Mutating a minibinder against bacterial 3-dehydroquinate dehydratase

The target is a bacterial 3-dehydroquinate dehydratase, an enzyme of the shikimate pathway. Every structure and binding effect described here is a computed prediction, however plausible, and none has been measured.

Target sequence: MKILILHGPNLNLIGKISAKNKETVTLDKINKSMKKFCNGKNLELKIFQTHKVFQAINFLQRNRNYSKKLIFTPMSWSLYEHSLLETIKVCNYNLMQVSFNEGYALSDFNKSIFNSCSTKNFINHPLSVYEDALSYMLKTMK

Starting binder, a helical protein of 88 residues: MSAAELQAAYDYLLNEFNTLMQDFEIAADAQGIDIKSPEDREKAEQLFRAMSAGLSEEEQELAFRFFKFDLQGNYDQAEELLRQYVRQ

Co-folded model of the target and the binder:
Amino acid sequence: MKILILHGPNLNLIGKISAKNKETVTLDKINKSMKKFCNGKNLELKIFQTHKVFQAINFLQRNRNYSKKLIFTPMSWSLYEHSLLETIKVCNYNLMQVSFNEGYALSDFNKSIFNSCSTKNFINHPLSVYEDALSYMLKTMK
Amino acid sequence: MSAAELQAAYDYLLNEFNTLMQDFEIAADAQGIDIKSPEDREKAEQLFRAMSAGLSEEEQELAFRFFKFDLQGNYDQAEELLRQYVRQ
């Protein structure tokens, strides 16, 4: 099973938020945790993080025939980035939207523009939420 | 080659070239090259050729043809190029 992982803006700086929460979460730890979960399972991840919308659009367009399975953490793009919403719809992605809780929420996930096209929303701690999404996809998808 | 071996060869090559395009876009942006501007087209092509120079000569020419389609958003044509290549 091939899965695309797109990380939105500022997720590369989650360590600054984590320090305020007296934790040591980093984007590298998040990505390593996903890769560790995939060991011994039939999962193949392609992970990209950017704060530049055109790079995110191109990542989605280029990979549209590699996999339709997308785990997306939109961050602030959830409030305004309609060009990505359009790209997800046009390319026919099966969207697993990720948001954070436990002092890591920077945007109101109830207002996300991606809620209209997501198959399922996942809300948890940054080190747990991606395993929730991957586990769901293993149970429900081929 | 079997159908499965052809698909694996195509998937490998597509992933390699899509990664090269992503790396190229990051490098071009860092150098202030506007990959959509006709004025910067020669700089963009020179950068792409430098980044693909580690490939065999045959694969460099294939990658350059792929790059020209990809740069214009012609992703279906870029993919078809690779499908035809692995079948020859």

The site is a largely helical surface running from the target's F54 to Y66, joined by K2, K46 and F48 on strands and K52 in a loop. It is rich in lysines and arginines, with aromatic rings among them. The binder lays its first helix across this surface and adds contacts from its third and fourth. Each variant is made from the working design, the best so far, and compared with it.

The N15S/T19D variant is predicted to engage the target more strongly than the starting binder. Both positions are on the first helix. Serine does what N15 did, hydrogen bonding to the target's K46 and resting against Y66. T19 had no steady contact, whereas D19 forms a salt bridge with that same lysine. The new charge pair is the natural explanation, though the two mutations arrive together and cannot be separated. Both go into the working design.

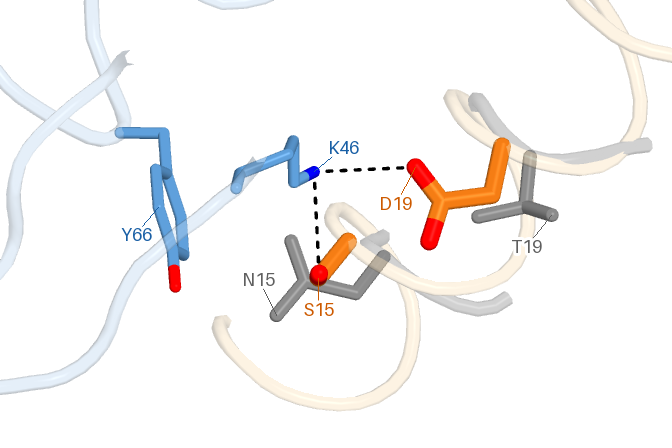
N15S/T19D beside target K46 and Y66, with old side chains gray, new ones orange and target residues blue. Throughout, dashed lines are the polar contacts of just the one model drawn; some don't hold up in repeat predictions, and the text doesn't count them.

Against the working design, D11S/M21F/Y75F likely loses heavily on binding. The binder's D11 paired with the target's K2, M21 lay against R62, and Y75, on the fourth helix, against Q61 and R62. The variant cannot be placed on the target with confidence, so there are no new contacts to read. It gives up a charge, a flexible side chain and a hydroxyl at once, and any of these could matter.

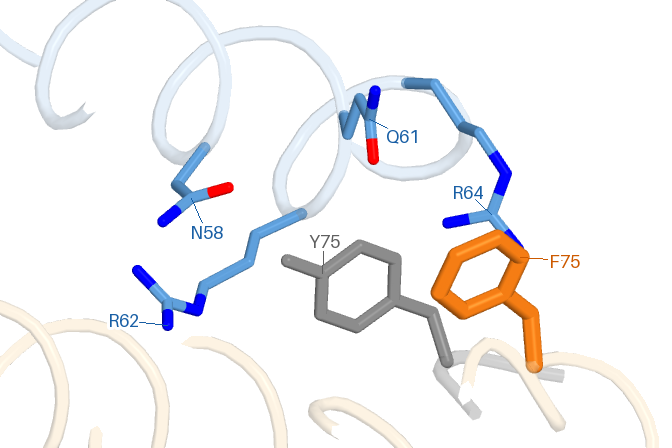
Y75F laid onto the earlier design's pose, with target N58, Q61, R62 and R64.

For N18H/I26V/Y75T, the predicted affinity is far lower, again without a reliable pose. The binder's N18 had touched the target's R62 and hydrogen bonded to its backbone, while I26 sat on the target's F48. Histidine may not reproduce that bond, and threonine is probably too short to cover Q61 and R62 as the tyrosine did, but the loss belongs to the set as a whole.

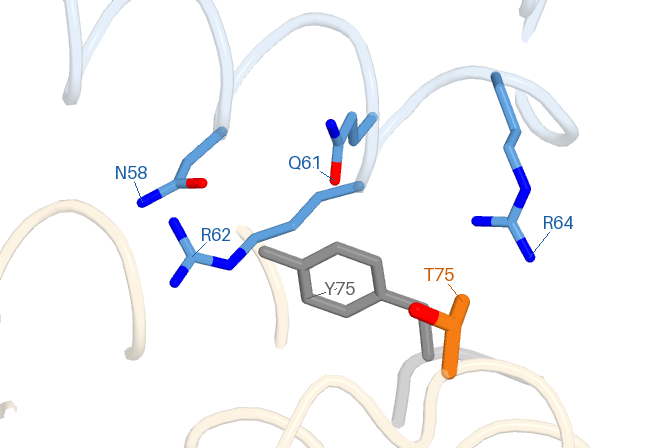
Y75T superimposed on the earlier design's pose, near target N58, Q61, R62 and R64.

Once E25W is introduced, the modelled interaction weakens. From the first helix, the glutamate made a salt bridge with the target's R62 and both touched and hydrogen bonded to N58. Tryptophan gives these up and leans on the target's F54 instead. Aromatic contact seems a poor exchange for a carboxylate that satisfies a charged and a polar neighbor together.

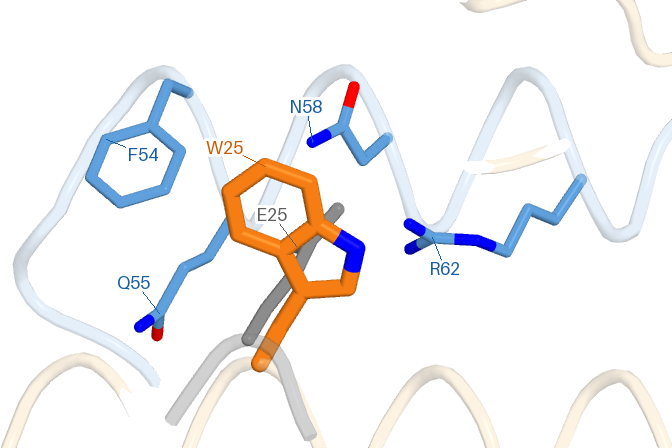
E25W among target F54, Q55, N58 and R62.

Put simply, M21Y is expected to make the binder stick far less tightly. No convincing complex emerges, and here a single mutation is responsible. Methionine is slim and flexible, well suited to lying along the target's R62. I suspect a rigid ring cannot fit the same space, which would also be consistent with the earlier variant carrying M21F.

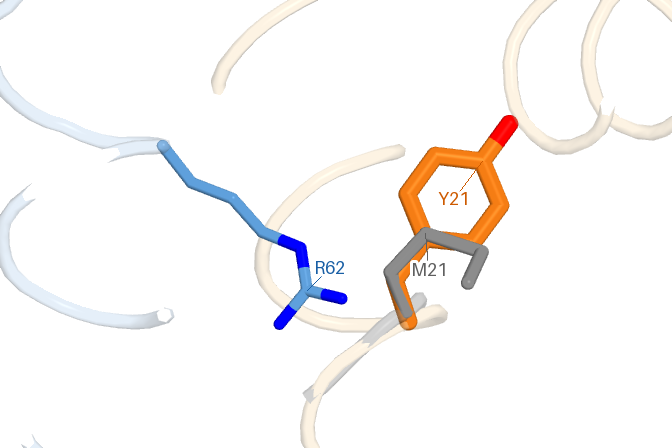
M21Y laid onto the earlier design's pose, next to target R62.

Taken as a pair, S15W/D29M appears to disfavor binding strongly in the prediction, leaving the binder's position uncertain. S15 had hydrogen bonded to the target's K46 beside Y66, and D29, farther along the first helix, had a salt bridge with K52. Two lysines thus lose polar partners, and a bulky ring goes where only small residues have sat so far. Either change could be costly.

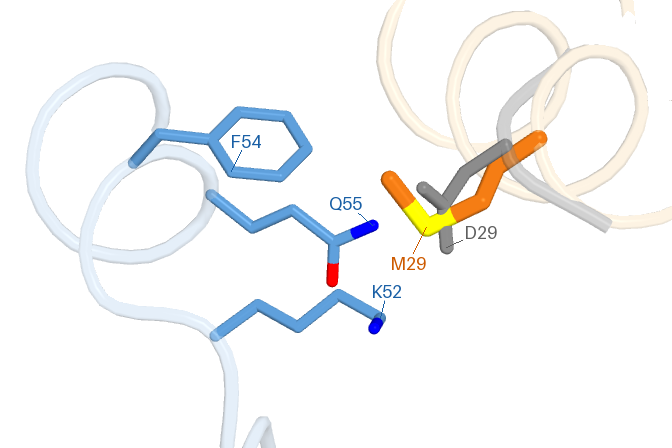
D29M with target K52, F54 and Q55.

Predicted engagement falls sharply with Q22F/D70E/E79M, and no dependable pose is found. The binder's Q22 rested on the target's F48, D70 on the third helix paired with R62, and E79 on the fourth paired with R64 and hydrogen bonded to N65. Methionine cannot replace those polar bonds, and even the conservative D70E changes the reach of a charge. Which mutation matters most is unresolved.

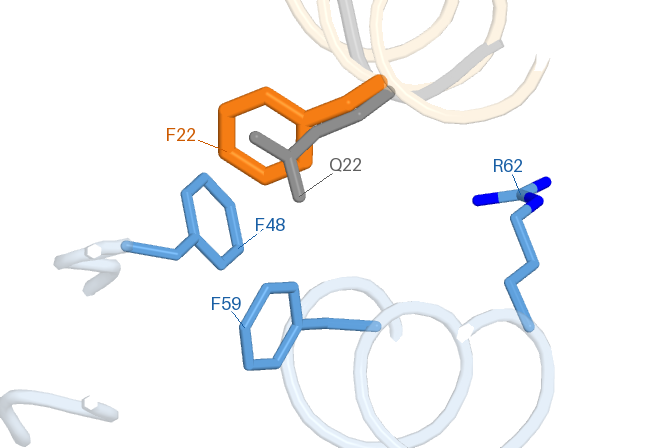
Q22F superimposed on the earlier design's pose, with target F48, F59 and R62.

Against the working design, F48L likely wins on binding. This is the binder's own F48, on its second helix, and neither it nor the leucine touches the target steadily. The only change seen at the interface is that the binder's D70 no longer nestles against the target's R62, so the contacts do not explain the gain. An adjustment within the helical bundle is possible. F48L is carried forward.

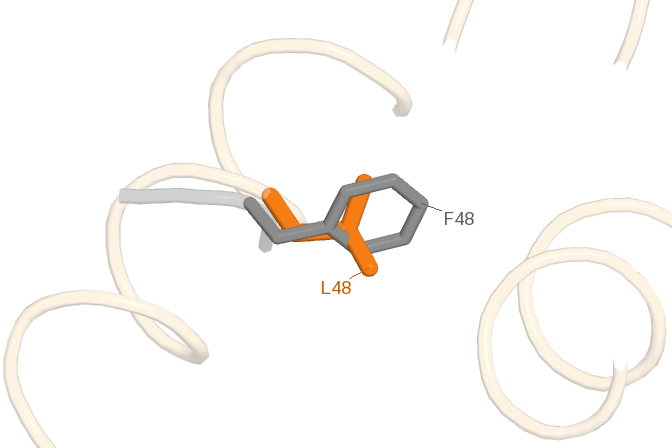
The binder's F48L, with no target residue close enough to be drawn.

The Q22L/E25N variant has a much lower computed affinity. Leucine sits on the target's F48 much as glutamine did. The visible change is at position 25, where the glutamate had touched the target's F54 and N58, hydrogen bonded to N58 and paired with R62. The shorter, neutral asparagine keeps only a hydrogen bond to R62. That echoes E25W, although Q22L may contribute.

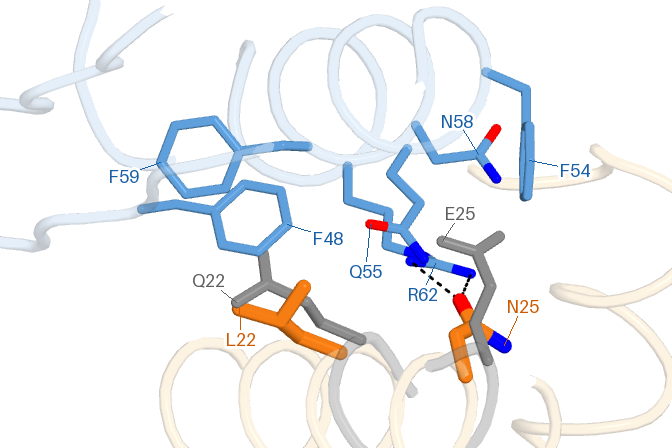
Q22L/E25N with target F48, F54, Q55, N58, F59 and R62.

With D11Q/D19Q/Y75E in place, the predicted interaction weakens greatly and the pose is unreliable. The glutamines remove the charges that paired with the target's K2 and K46, and the glutamate removes the ring that lay on Q61 and R62. An extra acid near arginines may sound attractive, but it evidently does not make up for what this combination loses.

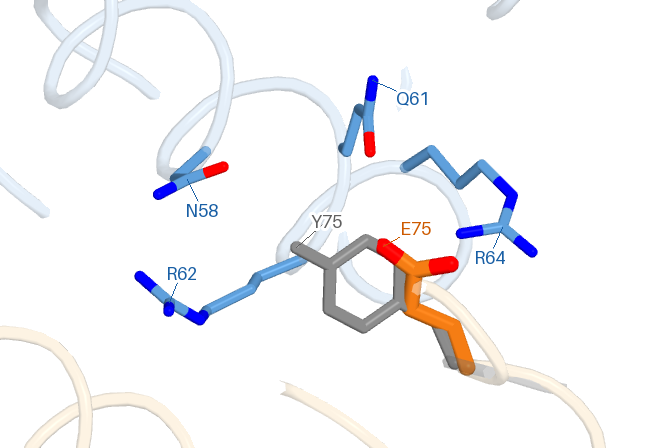
Y75E with target N58, Q61, R62 and R64.

I26V is predicted to make the binder stick more tightly. Valine contacts the target's F48 just as isoleucine did, with one carbon fewer. Perhaps the smaller group lets the first helix settle better, but the contacts give no clear reason. The mutation was also part of N18H/I26V/Y75T, which suggests that its companions caused that loss. It joins the working design.

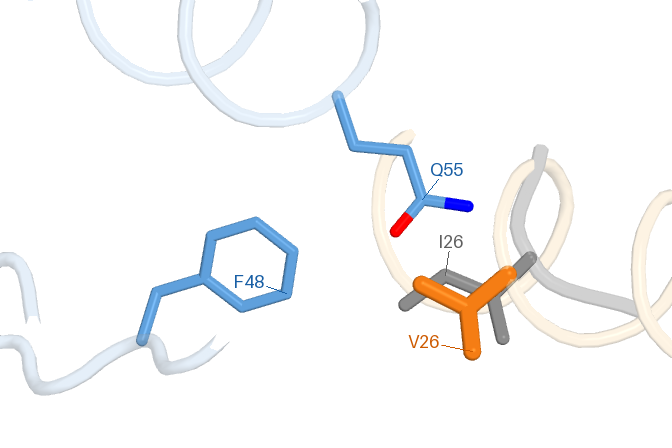
I26V beside target F48 and Q55.

Taken together, D11E/I35L/L71V appears to favor binding in the model. By this stage the binder's D11 only grazes the target's K2, and the longer glutamate restores the salt bridge. Position 35, in a loop, and position 71, on the third helix, have no steady target contact before or after. Extra reach at position 11 is the visible explanation, though the other two may help indirectly. All three are kept.

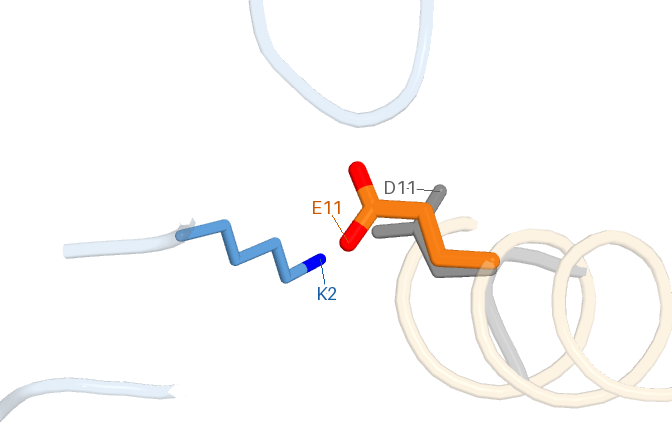
D11E and target K2.

Engagement by the E11F/E25D/Y75F variant is computed to drop steeply. F11 loses the salt bridge and merely brushes the target's K2, N65 and Y66. D25 keeps the bonds to N58 and R62 but loses the glutamate's close fit against F54, Q55 and N58. F75 still covers Q61 and R62 but lacks the hydroxyl that, in the working design, bonds to N58. The binder's Q22 gains hydrogen bonds to R62 and to the backbone of Q55 and F59, apparently too little to offset these losses.

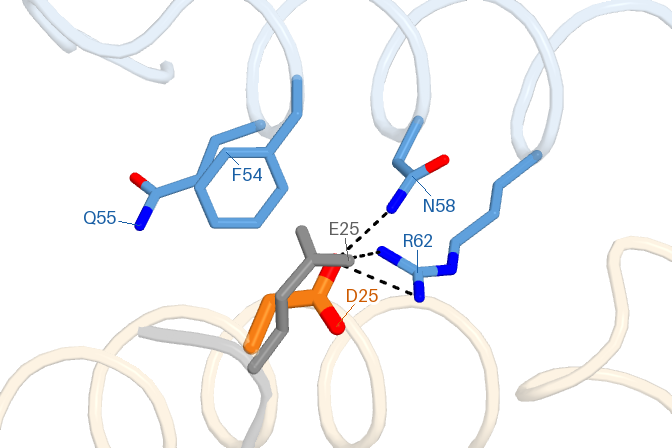
E25D among target F54, Q55, N58 and R62.

Against the working design, Y75W likely ties on binding. Tryptophan gives up the hydrogen bond to the target's N58, makes one to Q61, and spreads over N58, Q61, R62 and R64. The broader contact brings no predicted advantage, so tyrosine stays. The position seems to accept either aromatic side chain that can also donate a hydrogen bond.

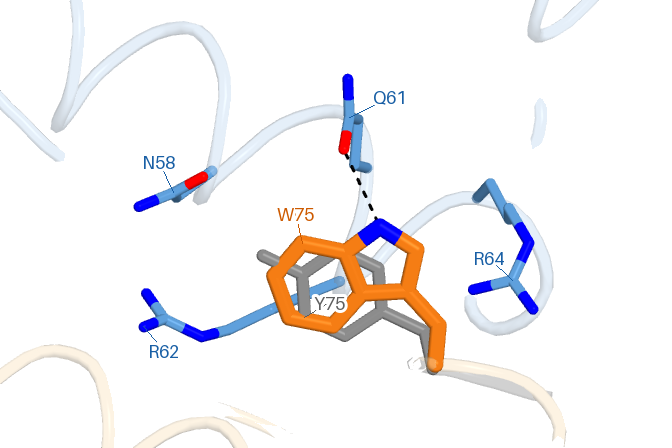
Y75W with target N58, Q61, R62 and R64.

For S15E/E25L, the expected affinity is far lower. E15 still touches the target's Y66, but loses the bond to K46 and brings its charge close to the target's E44. L25 preserves the packing on F54, Q55 and N58 without the hydrogen bond or the salt bridge to R62. Elsewhere, the binder's E11 loses its pairing with K2 and E79 its bond to N65, while Q22 gains a hydrogen bond to R62. Repulsion and lost polar bonds probably both contribute.

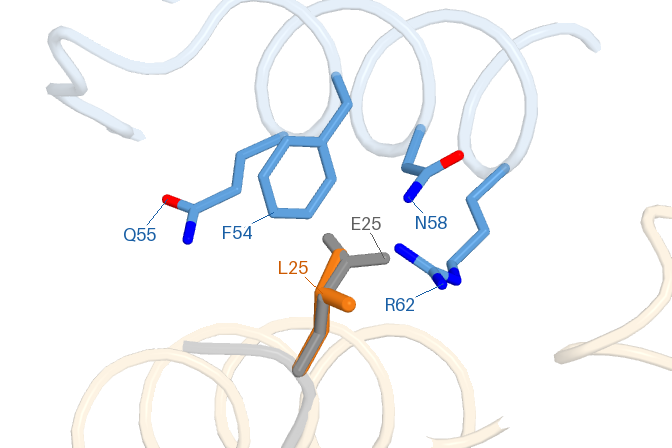
E25L among target F54, Q55, N58 and R62.

Once E25I/Y75K is introduced, the modelled interaction weakens drastically, with no trustworthy placement of the binder. Both original residues hydrogen bonded to the target's N58 and contacted R62. Isoleucine offers neither charge nor a hydrogen-bonding group, and lysine would put a positive charge near the target's R62 and R64, so both are plausible culprits.

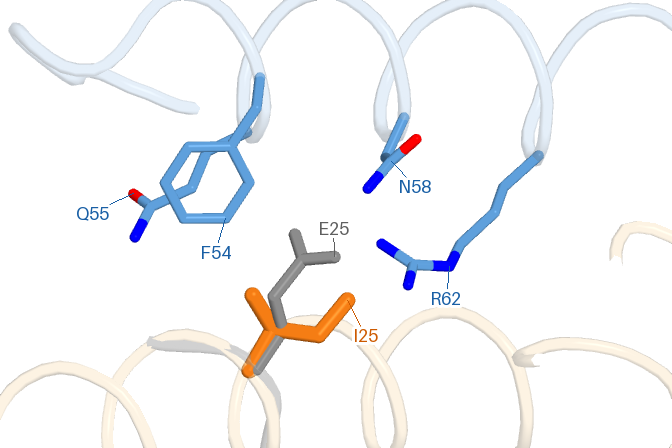
E25I laid onto the earlier design's pose, with target F54, Q55, N58 and R62.

The best design overall carries D11E/N15S/T19D/I26V/I35L/F48L/L71V. It is predicted to bind far better than the starting binder, and its interface is modelled with confidence.

Final sequence: MSAAELQAAYEYLLSEFNDLMQDFEVAADAQGIDLKSPEDREKAEQLLRAMSAGLSEEEQELAFRFFKFDVQGNYDQAEELLRQYVRQ

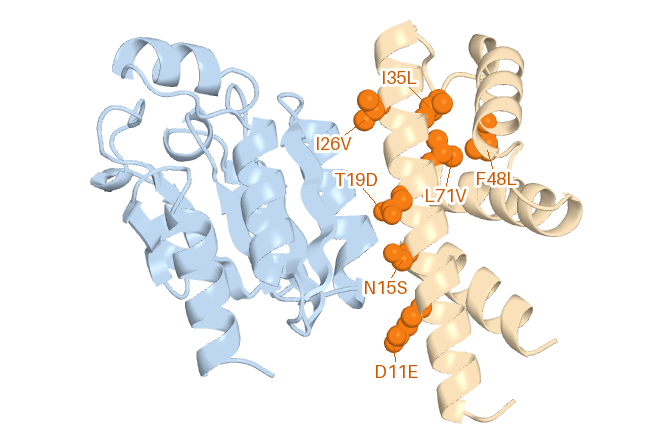
The whole final complex, with the target pale blue, the binder pale orange and side chains that differ from the start shown as orange spheres.

What the predictions favor is a binder that meets this target's positive charges with acids of the right reach: E11 for K2, D19 for K46, D29 for K52, E25 and D70 for R62, and D76 and E79 for R64. The center is the target's N58 and R62. There the binder does best with glutamate at 25, which combines charge, hydrogen bonding and packing, flexible methionine at 21, and tyrosine or tryptophan at 75, with N18 holding the R62 backbone. Around these, the models prefer a small polar residue at 15, and glutamine at 22 and valine at 26 against the target's F48.

The things to avoid are a ring at 21 and a replacement for E25, the two costs seen with single mutations. Combinations that strip acids from the target's lysines and arginines, place like charges together or remove the ring at 75 also fare badly in the predictions. Conservative changes away from the interface, such as the binder's F48L, are worth trying even when no contact suggests them.